The target is a DUF2922 domain-containing protein from Eubacteriales: MAEITKKNLVLTFGTGAGKEVKITIAKPKEGLTSGEISSAMTTIIAANALGEDSLVATKVSAKYVVQQTEAITLA

The starting binder is a nanobody, numbered sequentially along its chain: QVQLQESGGGLVQAGGSLRLSCKASGISLSSYTTTWYRQAPGKERELVALIYVSGLELTVDSVKGRFTISRDNVQNTVYLEMNNLKPEDTAVYYCNANADKSRSAYWGQGTQVTVSS

The site combines a target helix, exposed from E36 to A47, a strand from I23 to A26, and neighboring loops. The nanobody's CDR2 meets both helix and strand, while its framework residues Y37, R45 and W107 gather around target A49. All structures and binding outcomes here are computed, and none is measured. Each trial mutates the best design so far, the incumbent.

Does L58I reduce the binder's predicted affinity for the target?

Prediction: Yes, affinity seems to decrease. In CDR2, L58 rests against I25 of the target strand, and with isoleucine the binder has no reliable placement. Both side chains are equally large and hydrophobic, so branching next to the backbone may be the difficulty. The starting design remains the incumbent.

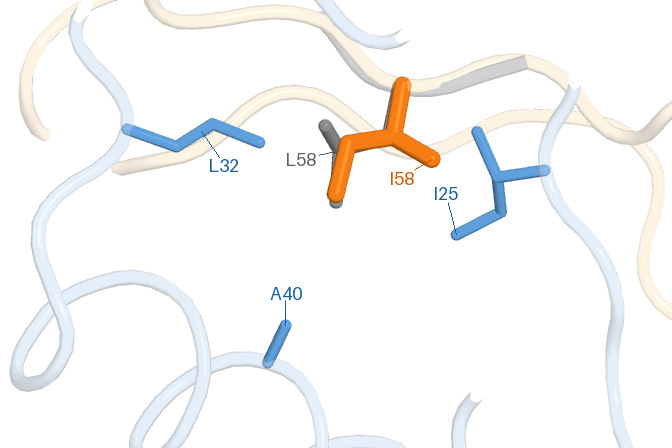
L58I near target I25, L32 and A40, with the old side chain gray, the new one orange and target residues blue. In every panel, a dashed line is a polar contact in that particular model; some don't hold up in repeat predictions, and the text doesn't count them.

Is L56V/L58T affinity-enhancing, affinity-reducing or neutral in the model?

Prediction: Affinity-reducing. Binder L56 lies against target K29, L32 and E36, and L58 against target I25. With two smaller, beta-branched residues, no convincing complex emerges. Lost hydrophobic reach is a plausible cause, though neither mutation is isolated. Both leucines stay.

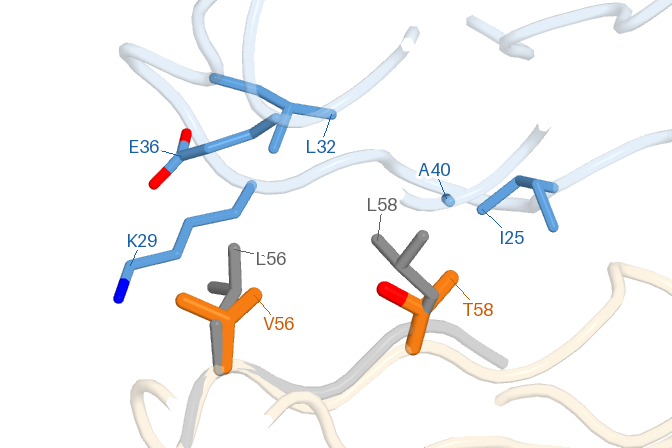
L56V/L58T laid onto the earlier design's pose, near target I25, K29, L32 and E36.

What happens to binding when the binder carries D100E/A105N?

Prediction: Binding probably improves. Neither CDR3 position had a lasting contact before. Now E100, one carbon longer, reaches target T42, and the amide of N105 hydrogen-bonds to the backbone of target A46. Either attachment to the helix could contribute, and the pair enters the incumbent.

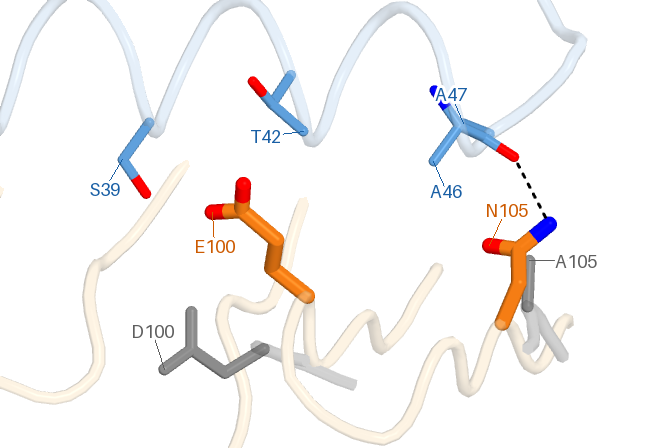
D100E/A105N with target S39, T42, A46 and A47.

Would you expect Y52L to loosen this binder's hold?

Prediction: No, the modelled hold tightens greatly. In CDR2, leucine gives up tyrosine's hydrogen bond to the backbone of target E36 but still touches E36 and A40. Elsewhere, binder L50 reaches target I44, and binder S54 and E100 hydrogen-bond to target E36 and S39, respectively. The smaller side chain may let its neighbors settle against the helix. Y52L is carried forward.

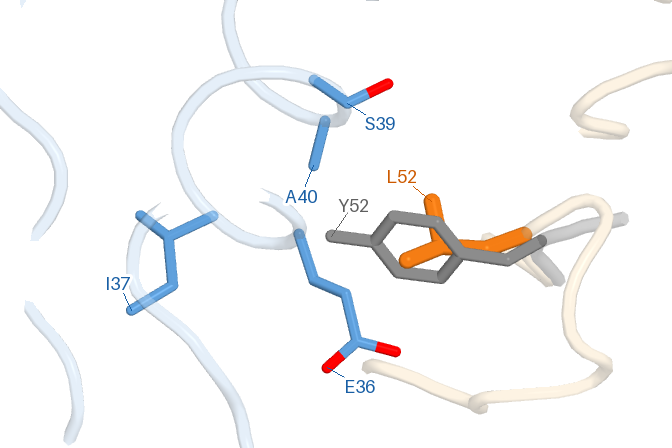
Y52L with target E36, I37, S39 and A40.

Hypothetically, would L58I make this new incumbent worse at binding or better?

Prediction: Far worse. Isoleucine still touches target I25, but binder T59 loses its backbone hydrogen bond with target A26. Binder L56 also parts from target K29, and E100 loses its bond to target S39. The altered branching may disturb the pairing with the strand, so keeping one contact is no guarantee of fit. L58 stays.

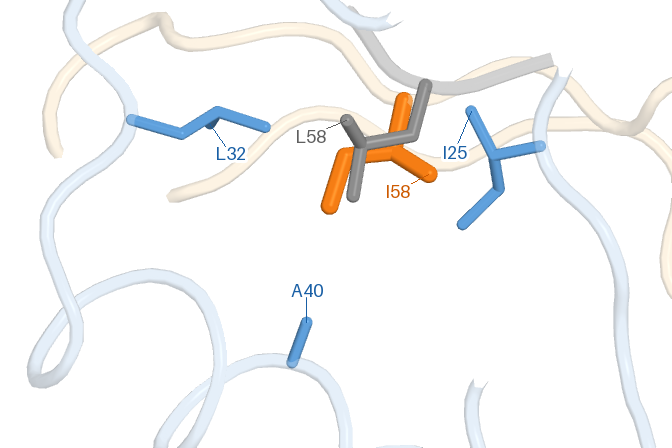
L58I with target I25, L32 and A40.

Does L56S/N98F reduce the computed affinity?

Prediction: No, affinity seems to increase. Serine trades leucine's broader packing for hydrogen bonds to target K29 and E36, charged partners that suit a hydroxyl. In CDR3, N98 touched only target T43, whereas phenylalanine spreads across T42, T43 and A46, all of which offer methyl groups. Binder L52 and L58 gain contacts, while L47 and D61 lose some. Both mutations join the incumbent, their separate shares unknown.

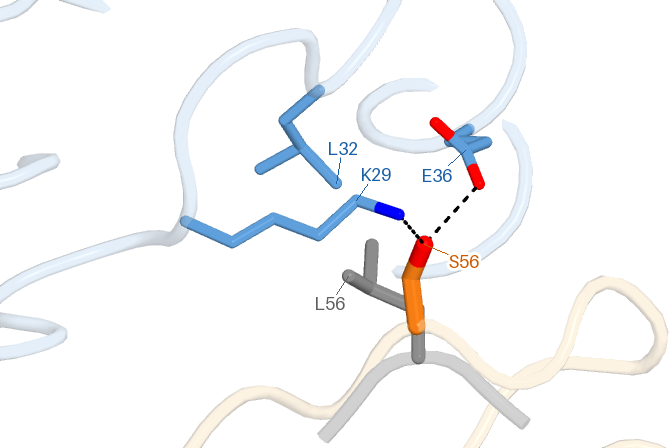
L56S with target K29, L32 and E36.

How would you classify F98V/E100S: affinity-enhancing, affinity-reducing or neutral?

Prediction: About neutral. Valine keeps only target T43, and serine merely grazes target S39, giving up glutamate's hydrogen bond there and its contact with T42. New contacts may compensate: binder L47 meets target I44, R103 meets target A46, and N105 bonds to the backbone of target A47. The incumbent stands.

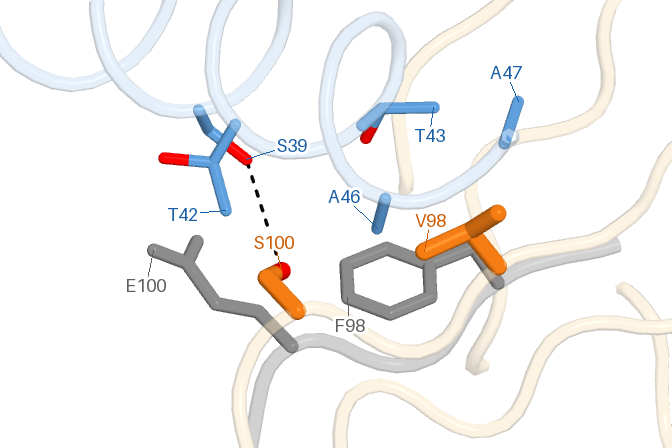
F98V/E100S with target S39, T42, T43 and A46.

What happens to binding with L50M/L52Y?

Prediction: Binding probably deteriorates sharply. In CDR2, methionine adds target T43 to the contacts with A40 and I44. Tyrosine regains its bond to the backbone of target E36 but leaves S39, and binder S54 loses its bond to E36. This mirrors Y52L and suggests that the ring fits poorly, although methionine may share the blame. Neither is kept.

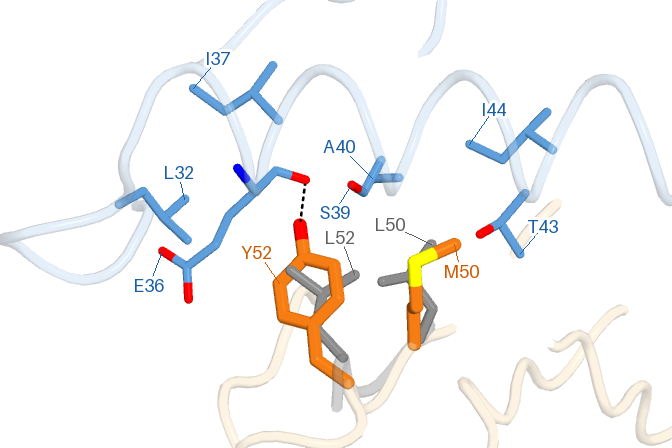
L50M/L52Y with target E36, S39, A40, T43 and I44.

Would you expect T59M/F98K to loosen the hold?

Prediction: Yes, it is expected to loosen. Position 59 in CDR2 keeps its bond with target A26, which uses only backbone atoms. Lysine touches target T43 and A46, but neither it nor binder E100 now packs against T42. A charge may be unwelcome on this methyl-rich patch, though the methionine's effect cannot be separated. The pair is dropped.

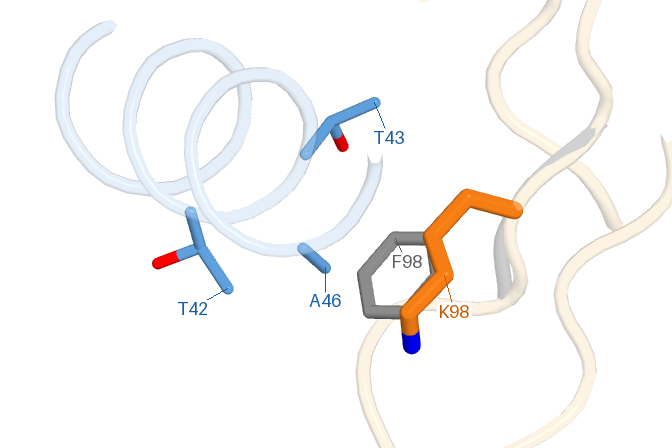
F98K with target T42, T43 and A46.

Hypothetically, would T34V make binding worse or better?

Prediction: Neither, to any clear degree. This CDR1 position makes no sustained target contact with either residue, so exchanging a hydroxyl for a methyl presumably goes unfelt at the interface. The incumbent keeps T34.

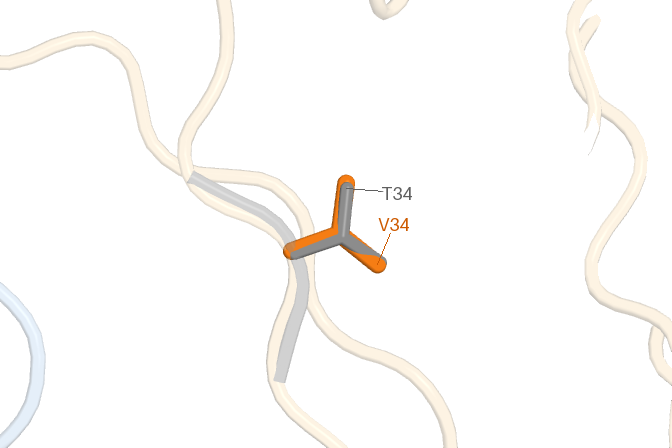
T34V, with no target residue close enough to draw.

Does L52I/S56G reduce the predicted affinity?

Prediction: Yes, it seems to fall. Isoleucine retains target E36 and A40 but misses S39. Glycine, lacking serine's hydroxyl, loses the hydrogen bonds to target K29 and E36 and only brushes K29 and L32. Poorer fit at 52 or a more flexible CDR2 could be responsible. Both mutations are discarded.

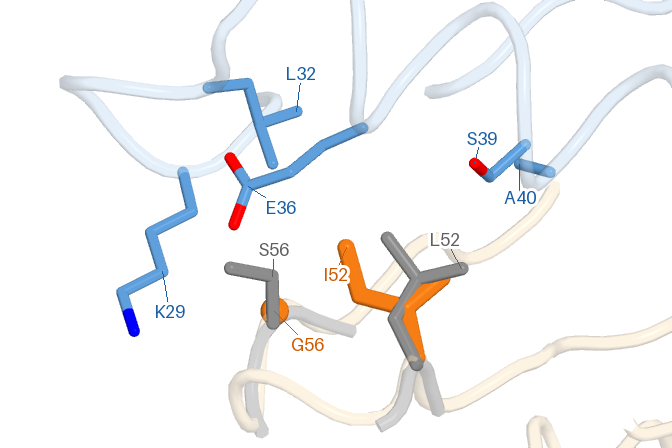
L52I/S56G with target K29, L32, E36, S39 and A40.

Would you class S56R as affinity-enhancing, affinity-reducing or neutral?

Prediction: Roughly neutral. In place of serine's hydrogen bonds, arginine forms a salt bridge with target E36, bonds to the backbone of target E30 and G31, and lies along G31, L32 and E36. The cost of ordering and desolvating a long, charged side chain may cancel these gains. S56 stays.

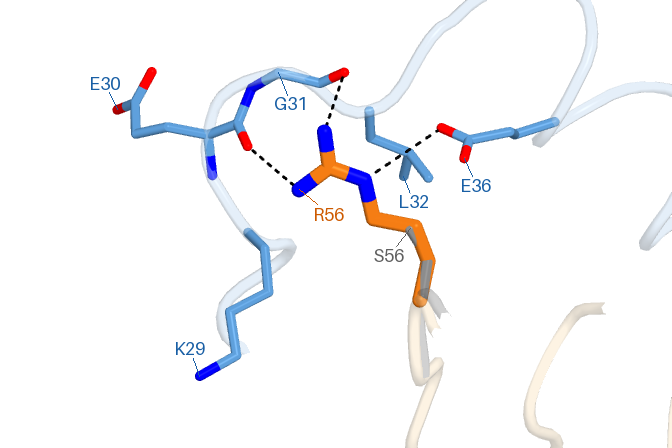
S56R with target K29, E30, G31, L32 and E36.

What happens to binding when the binder carries S54D/L58T?

Prediction: Binding probably deteriorates severely. In the incumbent, S54 hydrogen-bonds to target E36 and L58 touches target I25 and L32. The variant cannot be placed with confidence. Aspartate might repel E36, and threonine might leave the hydrophobic pair poorly covered. Neither is adopted.

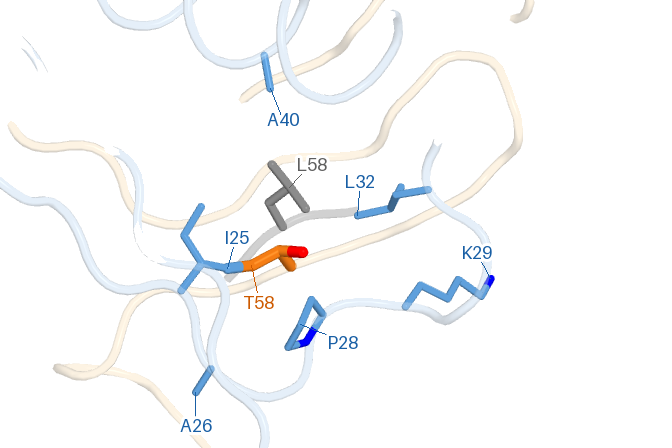
L58T with target I25, A26, L32 and A40.

Would you expect S56N to loosen the binder's grip?

Prediction: No, the modelled grip is about unchanged. Asparagine keeps a hydrogen bond to target E36 and touches L32 instead of K29, which suggests that the bond to K29 is dispensable. The incumbent is retained.

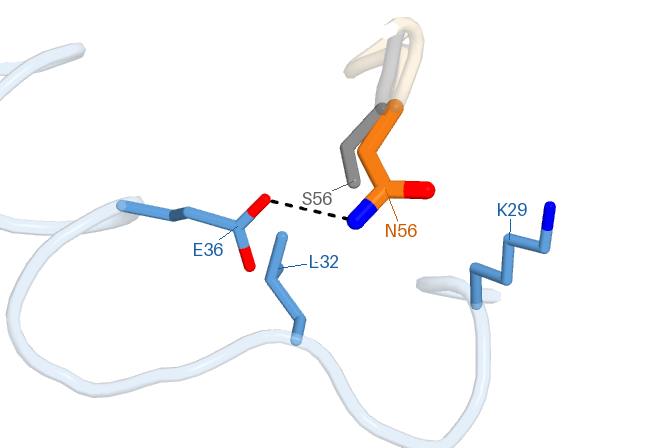
S56N with target K29, L32 and E36.

Hypothetically, would L52G/R103L make this a worse binder or a better one?

Prediction: Worse. Glycine abandons leucine's contacts with target E36, S39 and A40, and binder S56 loses both its hydrogen bonds. Position 103 in CDR3 has no stable target contact before or after, so the missing leucine is the likelier cause, though unproven. The pair is set aside.

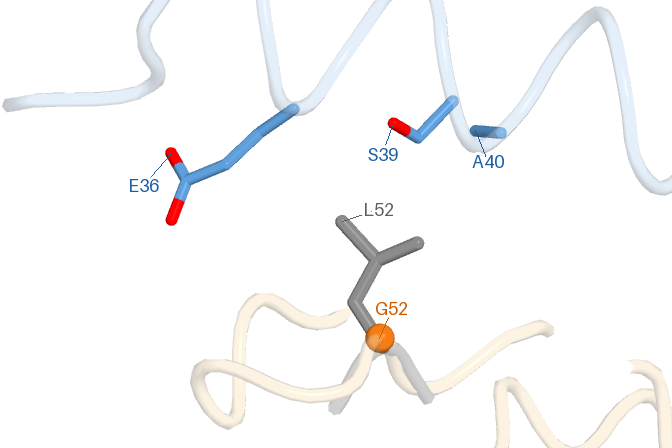
L52G with target E36, S39 and A40.

Does S56I reduce the computed affinity?

Prediction: No, affinity seems steady. Isoleucine loses serine's hydrogen bonds and only skims target L32 and E36, while small contacts come and go elsewhere. The contacts do not readily explain this tolerance. Serine remains.

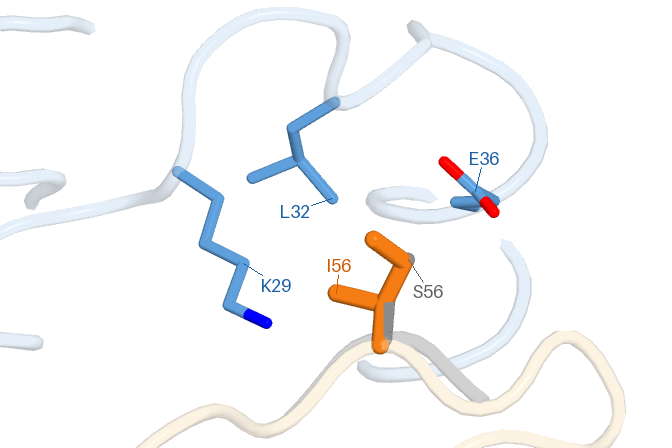
S56I with target K29, L32 and E36.

The overall best design carries Y52L/L56S/N98F/D100E/A105N. It is predicted to bind far better than the start, with a confidently modelled interface.

Its sequence is: QVQLQESGGGLVQAGGSLRLSCKASGISLSSYTTTWYRQAPGKERELVALILVSGSELTVDSVKGRFTISRDNVQNTVYLEMNNLKPEDTAVYYCNAFAEKSRSNYWGQGTQVTVSS

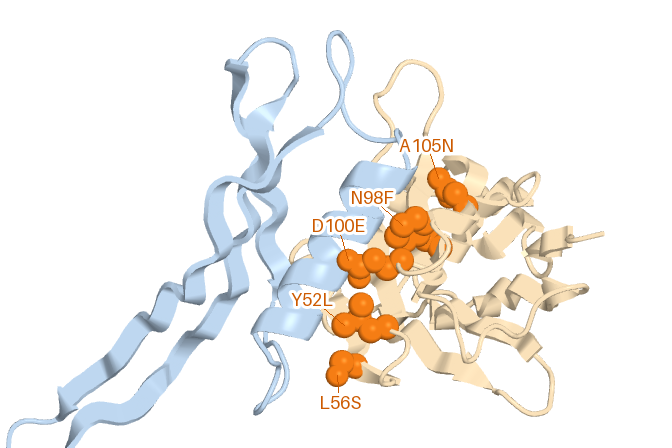
The final complex, target pale blue and binder pale orange, with side chains that differ from the start as orange spheres.

What, then, does this target want from a binder? The predictions favor leucine at binder 52, against the target helix at E36, S39 and A40, and leucine at 58, against target I25 and L32. Around them, binder T59 and D61 pair with the target strand through their backbones, S54 offers a hydroxyl to target E36, and the framework aromatics Y37 and W107, never varied, cover target A47 and A49.

The predictions also favor E100 with N105 and S56 with F98, each introduced as a pair. There is latitude here: binder 56 accepts arginine, asparagine or isoleucine, and V98 with S100 does about as well as the larger residues.

They disfavor beta-branched residues at binder 58 and tyrosine at 52. On the weaker evidence of paired mutations, they also argue against glycine or isoleucine at 52, lysine at 98, and an acid at 54 facing target E36.